Mutations in a minibinder against a DUF6894 domain-containing protein

The target was a DUF6894 domain-containing protein from Shinella sp. WSJ-2.

Target sequence: MPRFYFHIRDGDVHEIDPDGLEFASLEDAVVDARKAAREMLAEKLIANEHIDGQRFEIADETGNVVETVPFKSVLRLN

Starting minibinder sequence: SELRRARIFLYRNSNGDRVAYIRYEVDGEEYSVALYVLASDPNEVRVTKSKNVPLSKELIEKAIERARRLR

Backbone model:
């Protein structure tokens, strides 16, 4: 199963995911990344933190970013 | 029970704390723990976790170590 890495970018700050996780497909990895983003945003809301420009950059084993998930994109707003 | 699929996500929050957000699986259920190395006192760690989270001391210690290395 392919391994994907969920790096976090926020402006010029880039935090590497050194672990990664195996998924059956990129589509499954994107579903998981959106769920993680929802959880992390919920934690920020409880902590009364600013919600800003964080995004996951989903990379494959060669280091290529194959998908991007802005944290805000997982919110259902009017 | 066996801990699996552990990942540690690292970032700085808006208060300047160094945060390690851990996602892992035990017996088919997903759990999360947020660890905050406080900007106001870098020797202090605040922990928030989901209900009835099984604790992995090794994973928590690794996450704190990684969080403290953030710039």
């Amino acid at each position: 199963m392919p391994r994907f890495y969920f790096h976090i970018r926020d402006g010029d700050v880039h935090e590497i995911d050194p672990d990664g996780l195996e998924f059956a497909s990129l589509e499954d990895a994107v579903v998981d990344a959106r769920k993680a983003a929802r959880e992390m945003l919920a934690e920020k809301l409880i902590a009364n933190e600013h919600i800003d420009g964080q995004r996951f950059e989903i990379a494959d084993e060669t280091g290529n970013v194959v998908e991007t998930v802005p944290f805000k994109s997982v919110l259902r707003l009017n | 029970s066996e801990l699996r699929r552990a990942r540690i996500f690292l970032y700085r929050n808006s208060n300047g704390d160094r945060v390690a957000y851990i996602r892992y699986e035990v017996d088919g259920e997903e759990y999360s723990v947020a660890l905050y190395v406080l900007a106001s006192d870098p020797n202090e760690v605040r922990v928030t976790k989901s209900k009835n989270v099984p604790l992995s001391k090794e994973l928590i210690e690794k996450a704190i170590e990684r969080a403290r290395r953030l710039r």

All structures and changes in binding described here were computed, and none was measured.

The first mutant carried R23→M, and its predicted affinity fell far below that of the parent sequence, meaning the best design at each stage. From the binder's second strand, R23 had formed salt bridges with D32 and E39 on a target helix and rested against A36. Methionine kept only the A36 contact. This suggested that pairing with the acidic residues was worth much more than the cost of lying near target K35.

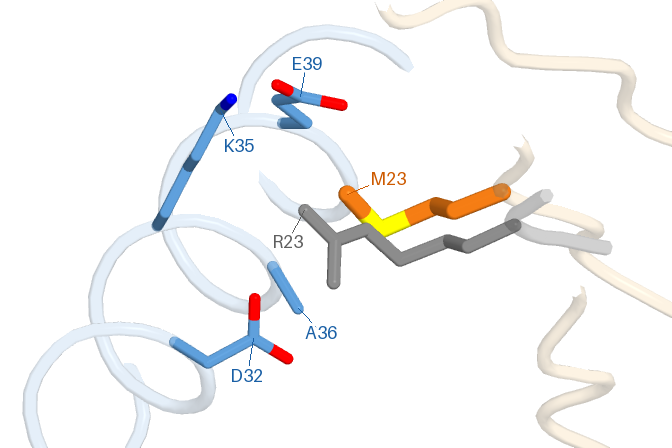
R23→M beside target D32, K35, A36 and E39, with the old side chain in gray, the new one in orange and target residues in blue. The close-ups each come from a single predicted structure, whose polar contacts are dashed; only those that persist from model to model count as bonds in the text.

The binder carrying Y36→D was predicted to underperform the parent sequence by a wide margin. Y36, on the third strand, had hydrogen-bonded to target E43, whereas aspartate made no lasting contact with the target. A short, negatively charged side chain was probably a poor substitute for a hydroxyl held out toward a glutamate.

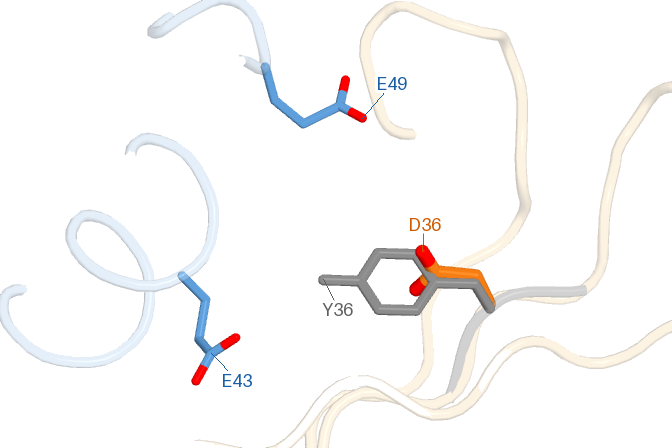
Y36→D with target E43 and E49.

The mutant bearing F9→I and Y21→N was expected to hold the target far less well than the parent sequence. On the binder's first strand, F9 had lain against target F6 and M40. Y21, on the second, had covered target E39 and M40 and hydrogen-bonded to E39. No reliable complex emerged. Both rings touching M40 had been removed together, so their contributions could not be separated.

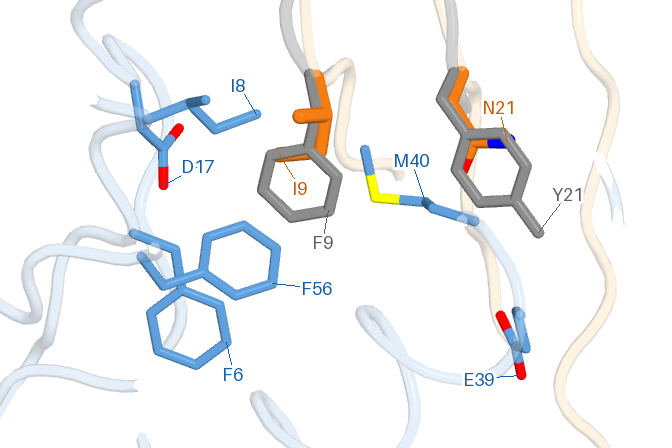
F9→I and Y21→N laid onto the parent's pose, with target F6, I8, D17, E39, M40 and F56.

When R5→K was examined, predicted binding was diminished. This loop residue near the binder's N-terminus leaned on target L21 as either arginine or lysine, and its charge was unchanged. Elsewhere, binder R7 lost touch with target G20, and binder I8 lost a backbone hydrogen bond to target D19, while other contacts formed. The contacts gave no clear reason for the decline.

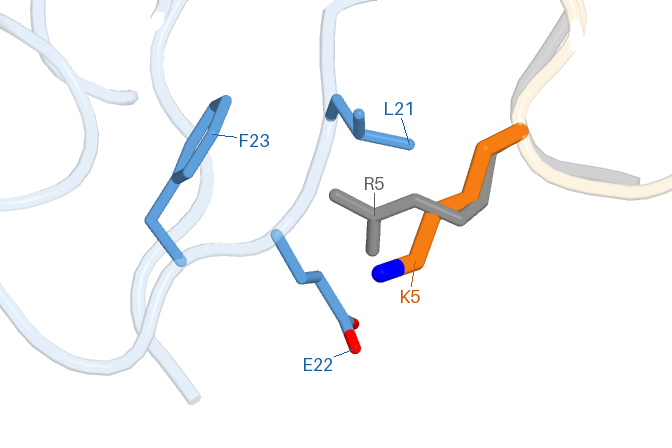
R5→K with target L21, E22 and F23.

The effect of F9→V was to reduce predicted binding sharply, and the mutant could not be placed on the target with confidence. Here the loss of F9 was seen in isolation. Valine is also hydrophobic, but it is short and branches near the backbone, so it probably could not fill the space that the ring had occupied against target F6 and M40.

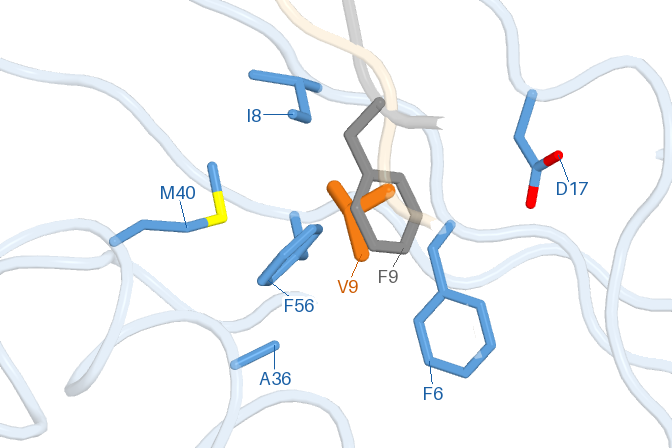
F9→V with target F6, I8, D17, A36, M40 and F56.

With S14→D, N15→K and L70→F together, predicted affinity was roughly maintained. In the loop after the binder's first strand, D14 kept the serine's contact with target H50, including the hydrogen bond to its backbone, and also met target E49. Position 15 only grazed the target before and after, and F70, near the C-terminus, lay against target E15 as leucine had. The interface changed little, and the parent sequence was kept.

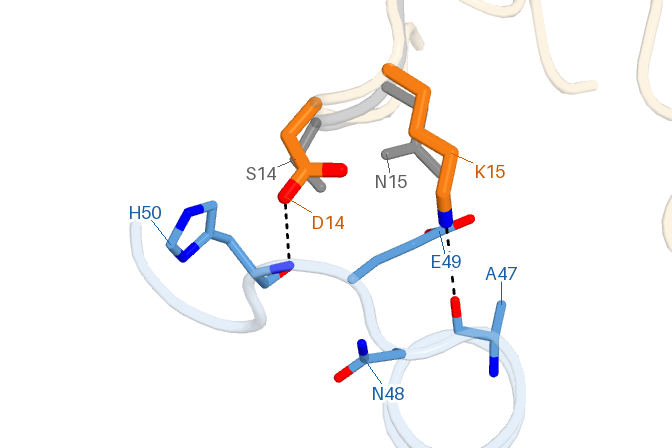
S14→D and N15→K with target A47, N48, E49 and H50.

The binder carrying L10→A and R23→S fell far short of the parent sequence in predicted binding and gave no dependable pose. L10, on the first strand, had merely brushed target I8 and E15, whereas R23 had paired with target D32 and E39. Given the earlier methionine result, the loss of arginine was the likelier cause, although alanine may have contributed.

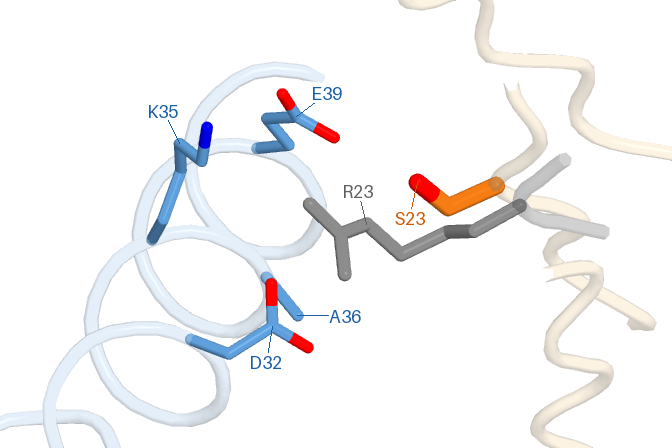
R23→S with target D32, K35, A36 and E39.

The mutant bearing Y36→M was modelled as binding much more weakly than the parent sequence. Like aspartate, methionine lost the hydrogen bond to target E43 and found no stable contact in its place. Since this replacement was neutral and fairly long, charge repulsion could not account for both results. The common loss was tyrosine's ring and hydroxyl.

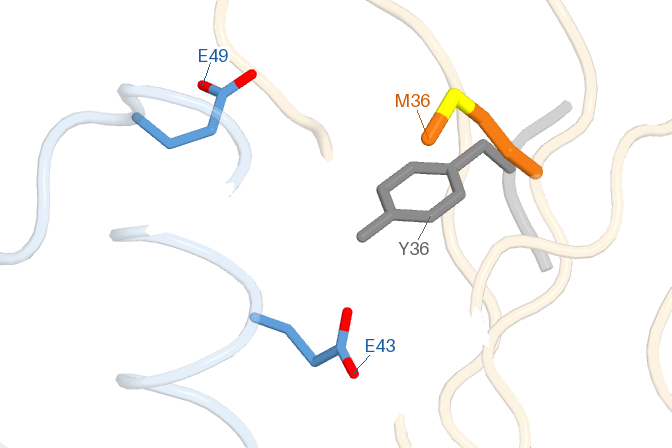
Y36→M with target E43 and E49.

On examination of Y21→E, predicted binding proved greatly diminished, and no trustworthy complex was obtained. The mutation removed the ring that had lain across target E39 and M40, along with its hydrogen bond. It would also have set a carboxylate beside E39, so lost packing and charge repulsion were both plausible causes.

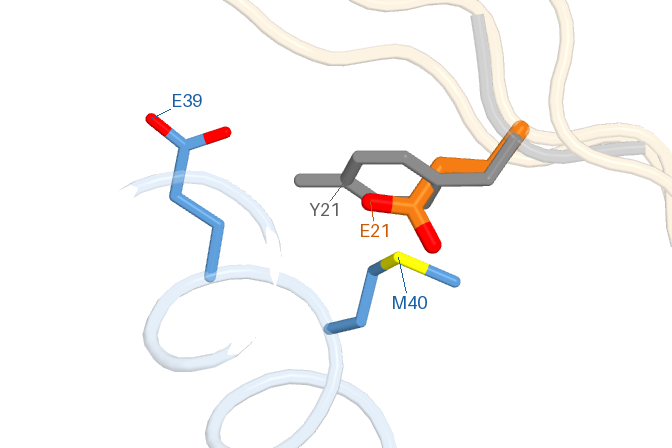
Y21→E laid onto the parent's pose, with target E39 and M40.

What R7→M and T48→K did to predicted binding was to reduce it severely. R7, on the binder's first strand, had formed a salt bridge with target D32 and rested on target G20 and L21. T48, on the fourth, had hydrogen-bonded to target E43. Methionine could not preserve the charge pair, and lysine, though complementary to E43, may have been too long. With the pose uncertain and both mutations present, neither explanation could be confirmed.

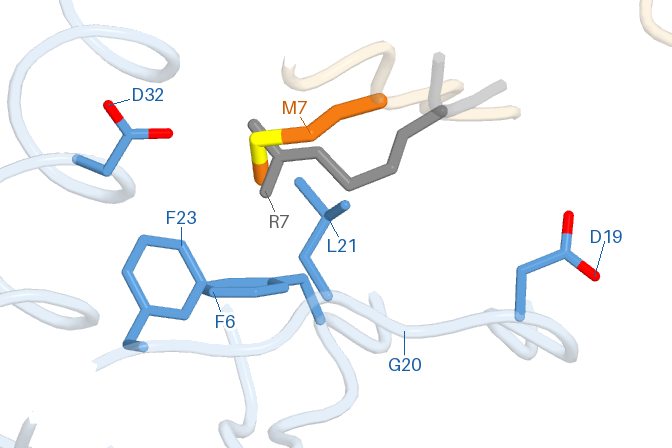
R7→M with target F6, D19, G20, L21, F23 and D32.

For R23→E, predicted affinity worsened greatly, and the binder found no convincing position on the target. The charge reversal would have placed an acid between target D32 and E39, the arginine's former partners. Any attraction to nearby target K35 was apparently too little to compensate.

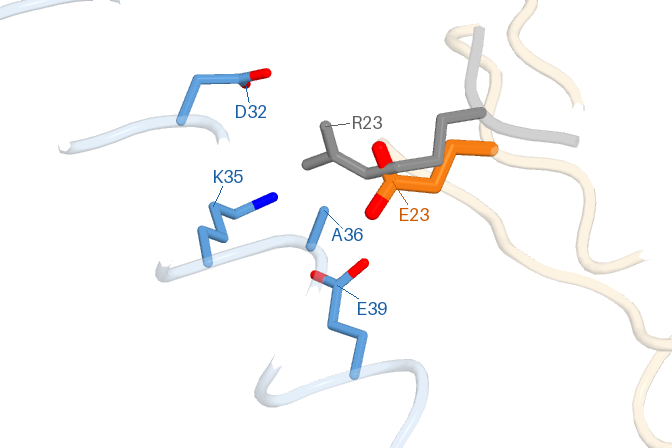
R23→E with target D32, K35, A36 and E39.

The binder carrying Y21→F, K51→E and L70→F outperformed the parent sequence in predicted binding. F21 gave up the hydrogen bond to target E39 but stayed against E39 and M40 and also met E43, suggesting that the ring mattered more than the hydroxyl. Loop position 51 had no persistent target contact in either form, and F70 again lay on target E15. No mutation could be credited alone, and all three passed into the new parent sequence.

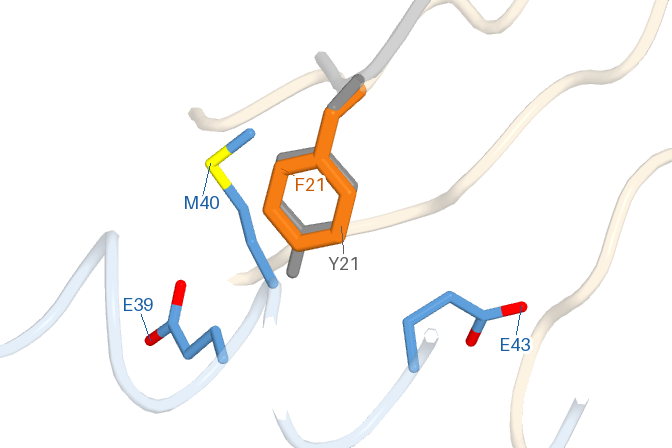
Y21→F with target E39, M40 and E43.

The mutant bearing R7→F, Y11→D and F21→Y was predicted to grip the target far less well than this parent. F7 touched target F6 and L21 but lost the salt bridge to D32. Y11, on the first strand, had rested on target M40 and K44. Aspartate instead paired with K44 and hydrogen-bonded to target Q54, but left M40 and came close to the like charge of target D10. The restored Y21 touched target M40 and E43 without bonding to E39. The new polar contacts apparently did not repay the combined losses.

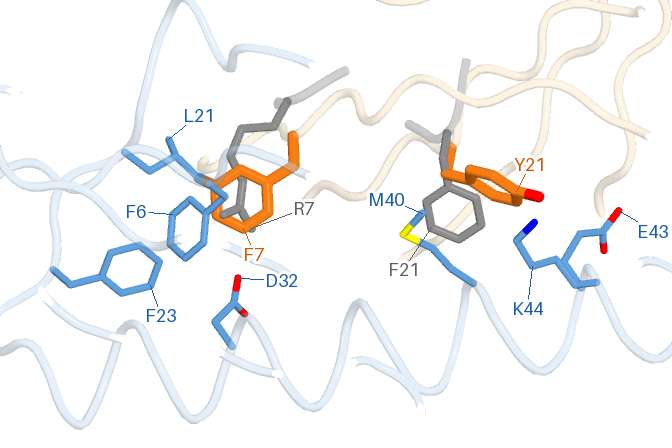
R7→F and F21→Y with target F6, L21, F23, D32, M40, E43 and K44.

When R23→N was examined, predicted binding was diminished. Asparagine hydrogen-bonded to target E39 but lost the arginine's salt bridges and its contact with target A36. The decline was milder than with methionine or glutamate, perhaps because a polar link survived, although the parent sequence had also changed since those mutants.

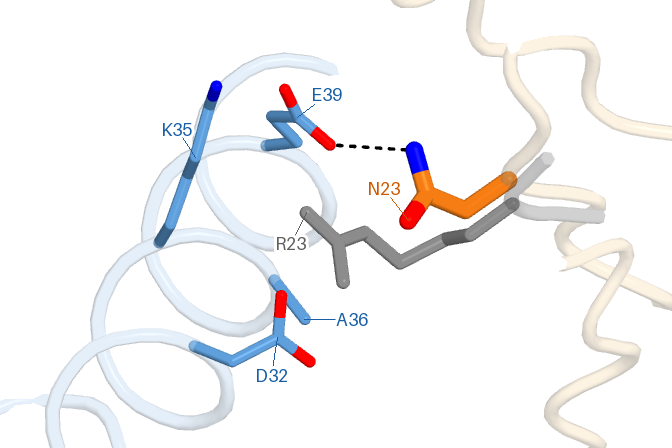
R23→N with target D32, K35, A36 and E39.

The effect of L10→P was to improve predicted binding. Where leucine had only skimmed target I8 and E15, proline settled against E15. Binder F9 gained contact with target M40, and binder S14 formed hydrogen bonds with target E49. Proline often disrupts strands, but here its restricted backbone may have favored a better fit. The backbone hydrogen bond from binder I8 to target D19 disappeared, as it had in several weaker mutants, so it did not seem essential. P10 was carried forward.

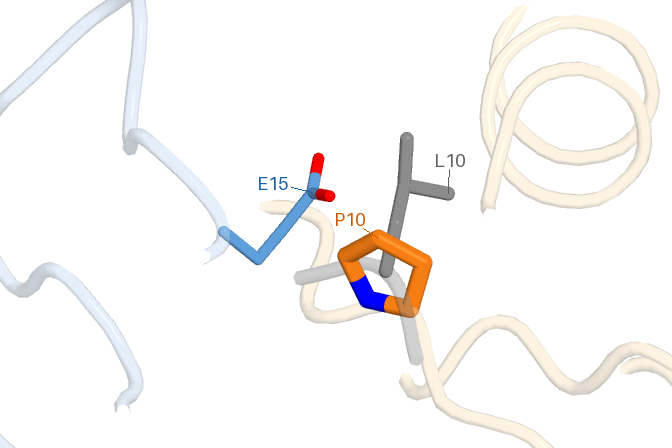
L10→P with target E15.

With F9→M and K62→N, predicted affinity dropped steeply, and no credible pose remained. F9 had by now been nestled among target F6, I8, M40 and F56, while K62, on the binder's helix, had formed a salt bridge with target D19. Either loss could have contributed, but the result agreed with the valine mutant in suggesting that this hydrophobic patch needed an aromatic ring.

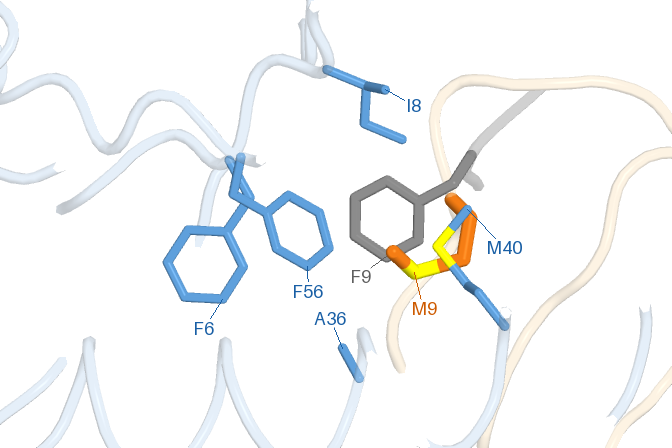
F9→M with target F6, I8, A36, M40 and F56.

The binder carrying A6→V and S14→D was predicted to outperform the parent sequence. Loop residue A6 had scarcely reached target D19, and valine made no regular contact. D14 gave up the serine's hydrogen bonds to target E49, but lay against E49 and H50 and hydrogen-bonded to both the backbone and side chain of H50. These bonds may have outweighed repulsion from E49. However, S14→D had earlier appeared in a mutant with no net gain, so its share was uncertain. Both mutations joined the parent sequence.

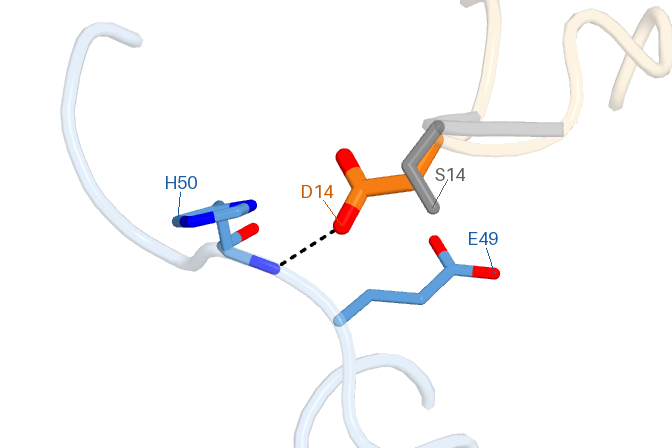
S14→D with target E49 and H50.

The mutant bearing N13→Q and Y36→W was expected to bind far more weakly than the parent sequence. On the first strand, the longer Q13 still touched target E49 but lost the asparagine's hydrogen bond to it. W36 lay against target A47 instead of bonding to E43, and binder D14 lost its packing and backbone hydrogen bond with target H50. Although the two mutations were not separated, this was another replacement for Y36 that left E43 without that partner.

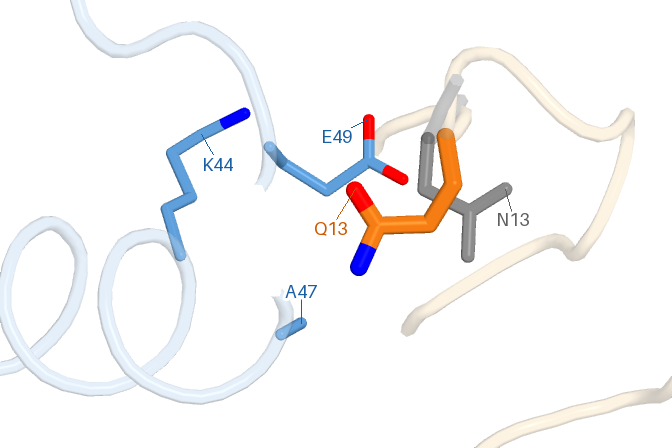
N13→Q with target K44, A47 and E49.

When F21→Y and R23→M were examined together, predicted binding was diminished. Y21 regained the hydrogen bond to target E39 but no longer touched E43. M23 lay against target K35 and A36, without the salt bridges to D32 and E39. As in the first mutant, nonpolar contact seemed a poor exchange for charge pairing, though the decline was smaller here. The parent sequence was retained.

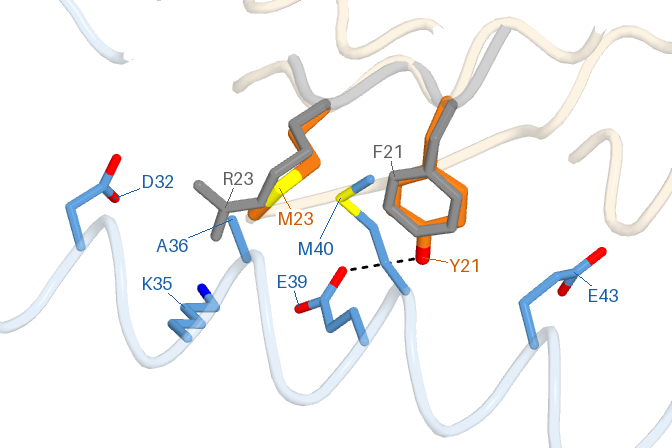
R23→M and F21→Y with target D32, K35, A36, E39, M40 and E43.

The best design overall therefore carried A6→V, L10→P, S14→D, Y21→F, K51→E and L70→F. It was predicted to bind far better than the starting design, and its interface was modelled with confidence.

Final minibinder sequence: SELRRVRIFPYRNDNGDRVAFIRYEVDGEEYSVALYVLASDPNEVRVTKSENVPLSKELIEKAIERARRFR

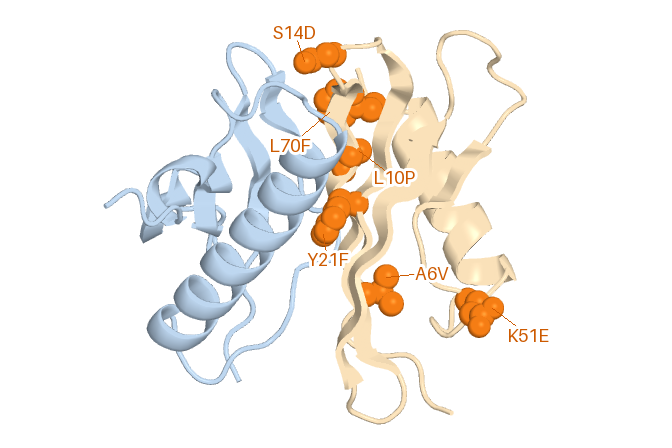
The final complex, with the target in pale blue, the binder in pale orange and side chains differing from the start as orange spheres.

Taken together, the predictions favored an aromatic core bordered by well-matched polar side chains. Binder F9 filled the patch formed by target F6, I8, M40 and F56, while binder Y11 and F21 also covered M40. Position 21 appeared to need a ring but not a hydroxyl. Position 36 favored tyrosine, which hydrogen-bonded to target E43, and position 23 favored arginine, which spanned target D32 and E39. Binder R7 also paired with D32, and N13 bonded to target E49, although both were altered only alongside other residues. At the margins, the predictions favored arginine over lysine at binder position 5, beside target L21, and proline at position 10, against target E15. They also accommodated aspartate at position 14, facing target H50.

The predictions argued against non-aromatic residues at binder positions 9 and 21, replacement of Y36, and loss of the positive charge at position 23. They particularly disfavored acidic side chains at positions 21, 23 and 36, which faced the acidic residues of the target helix.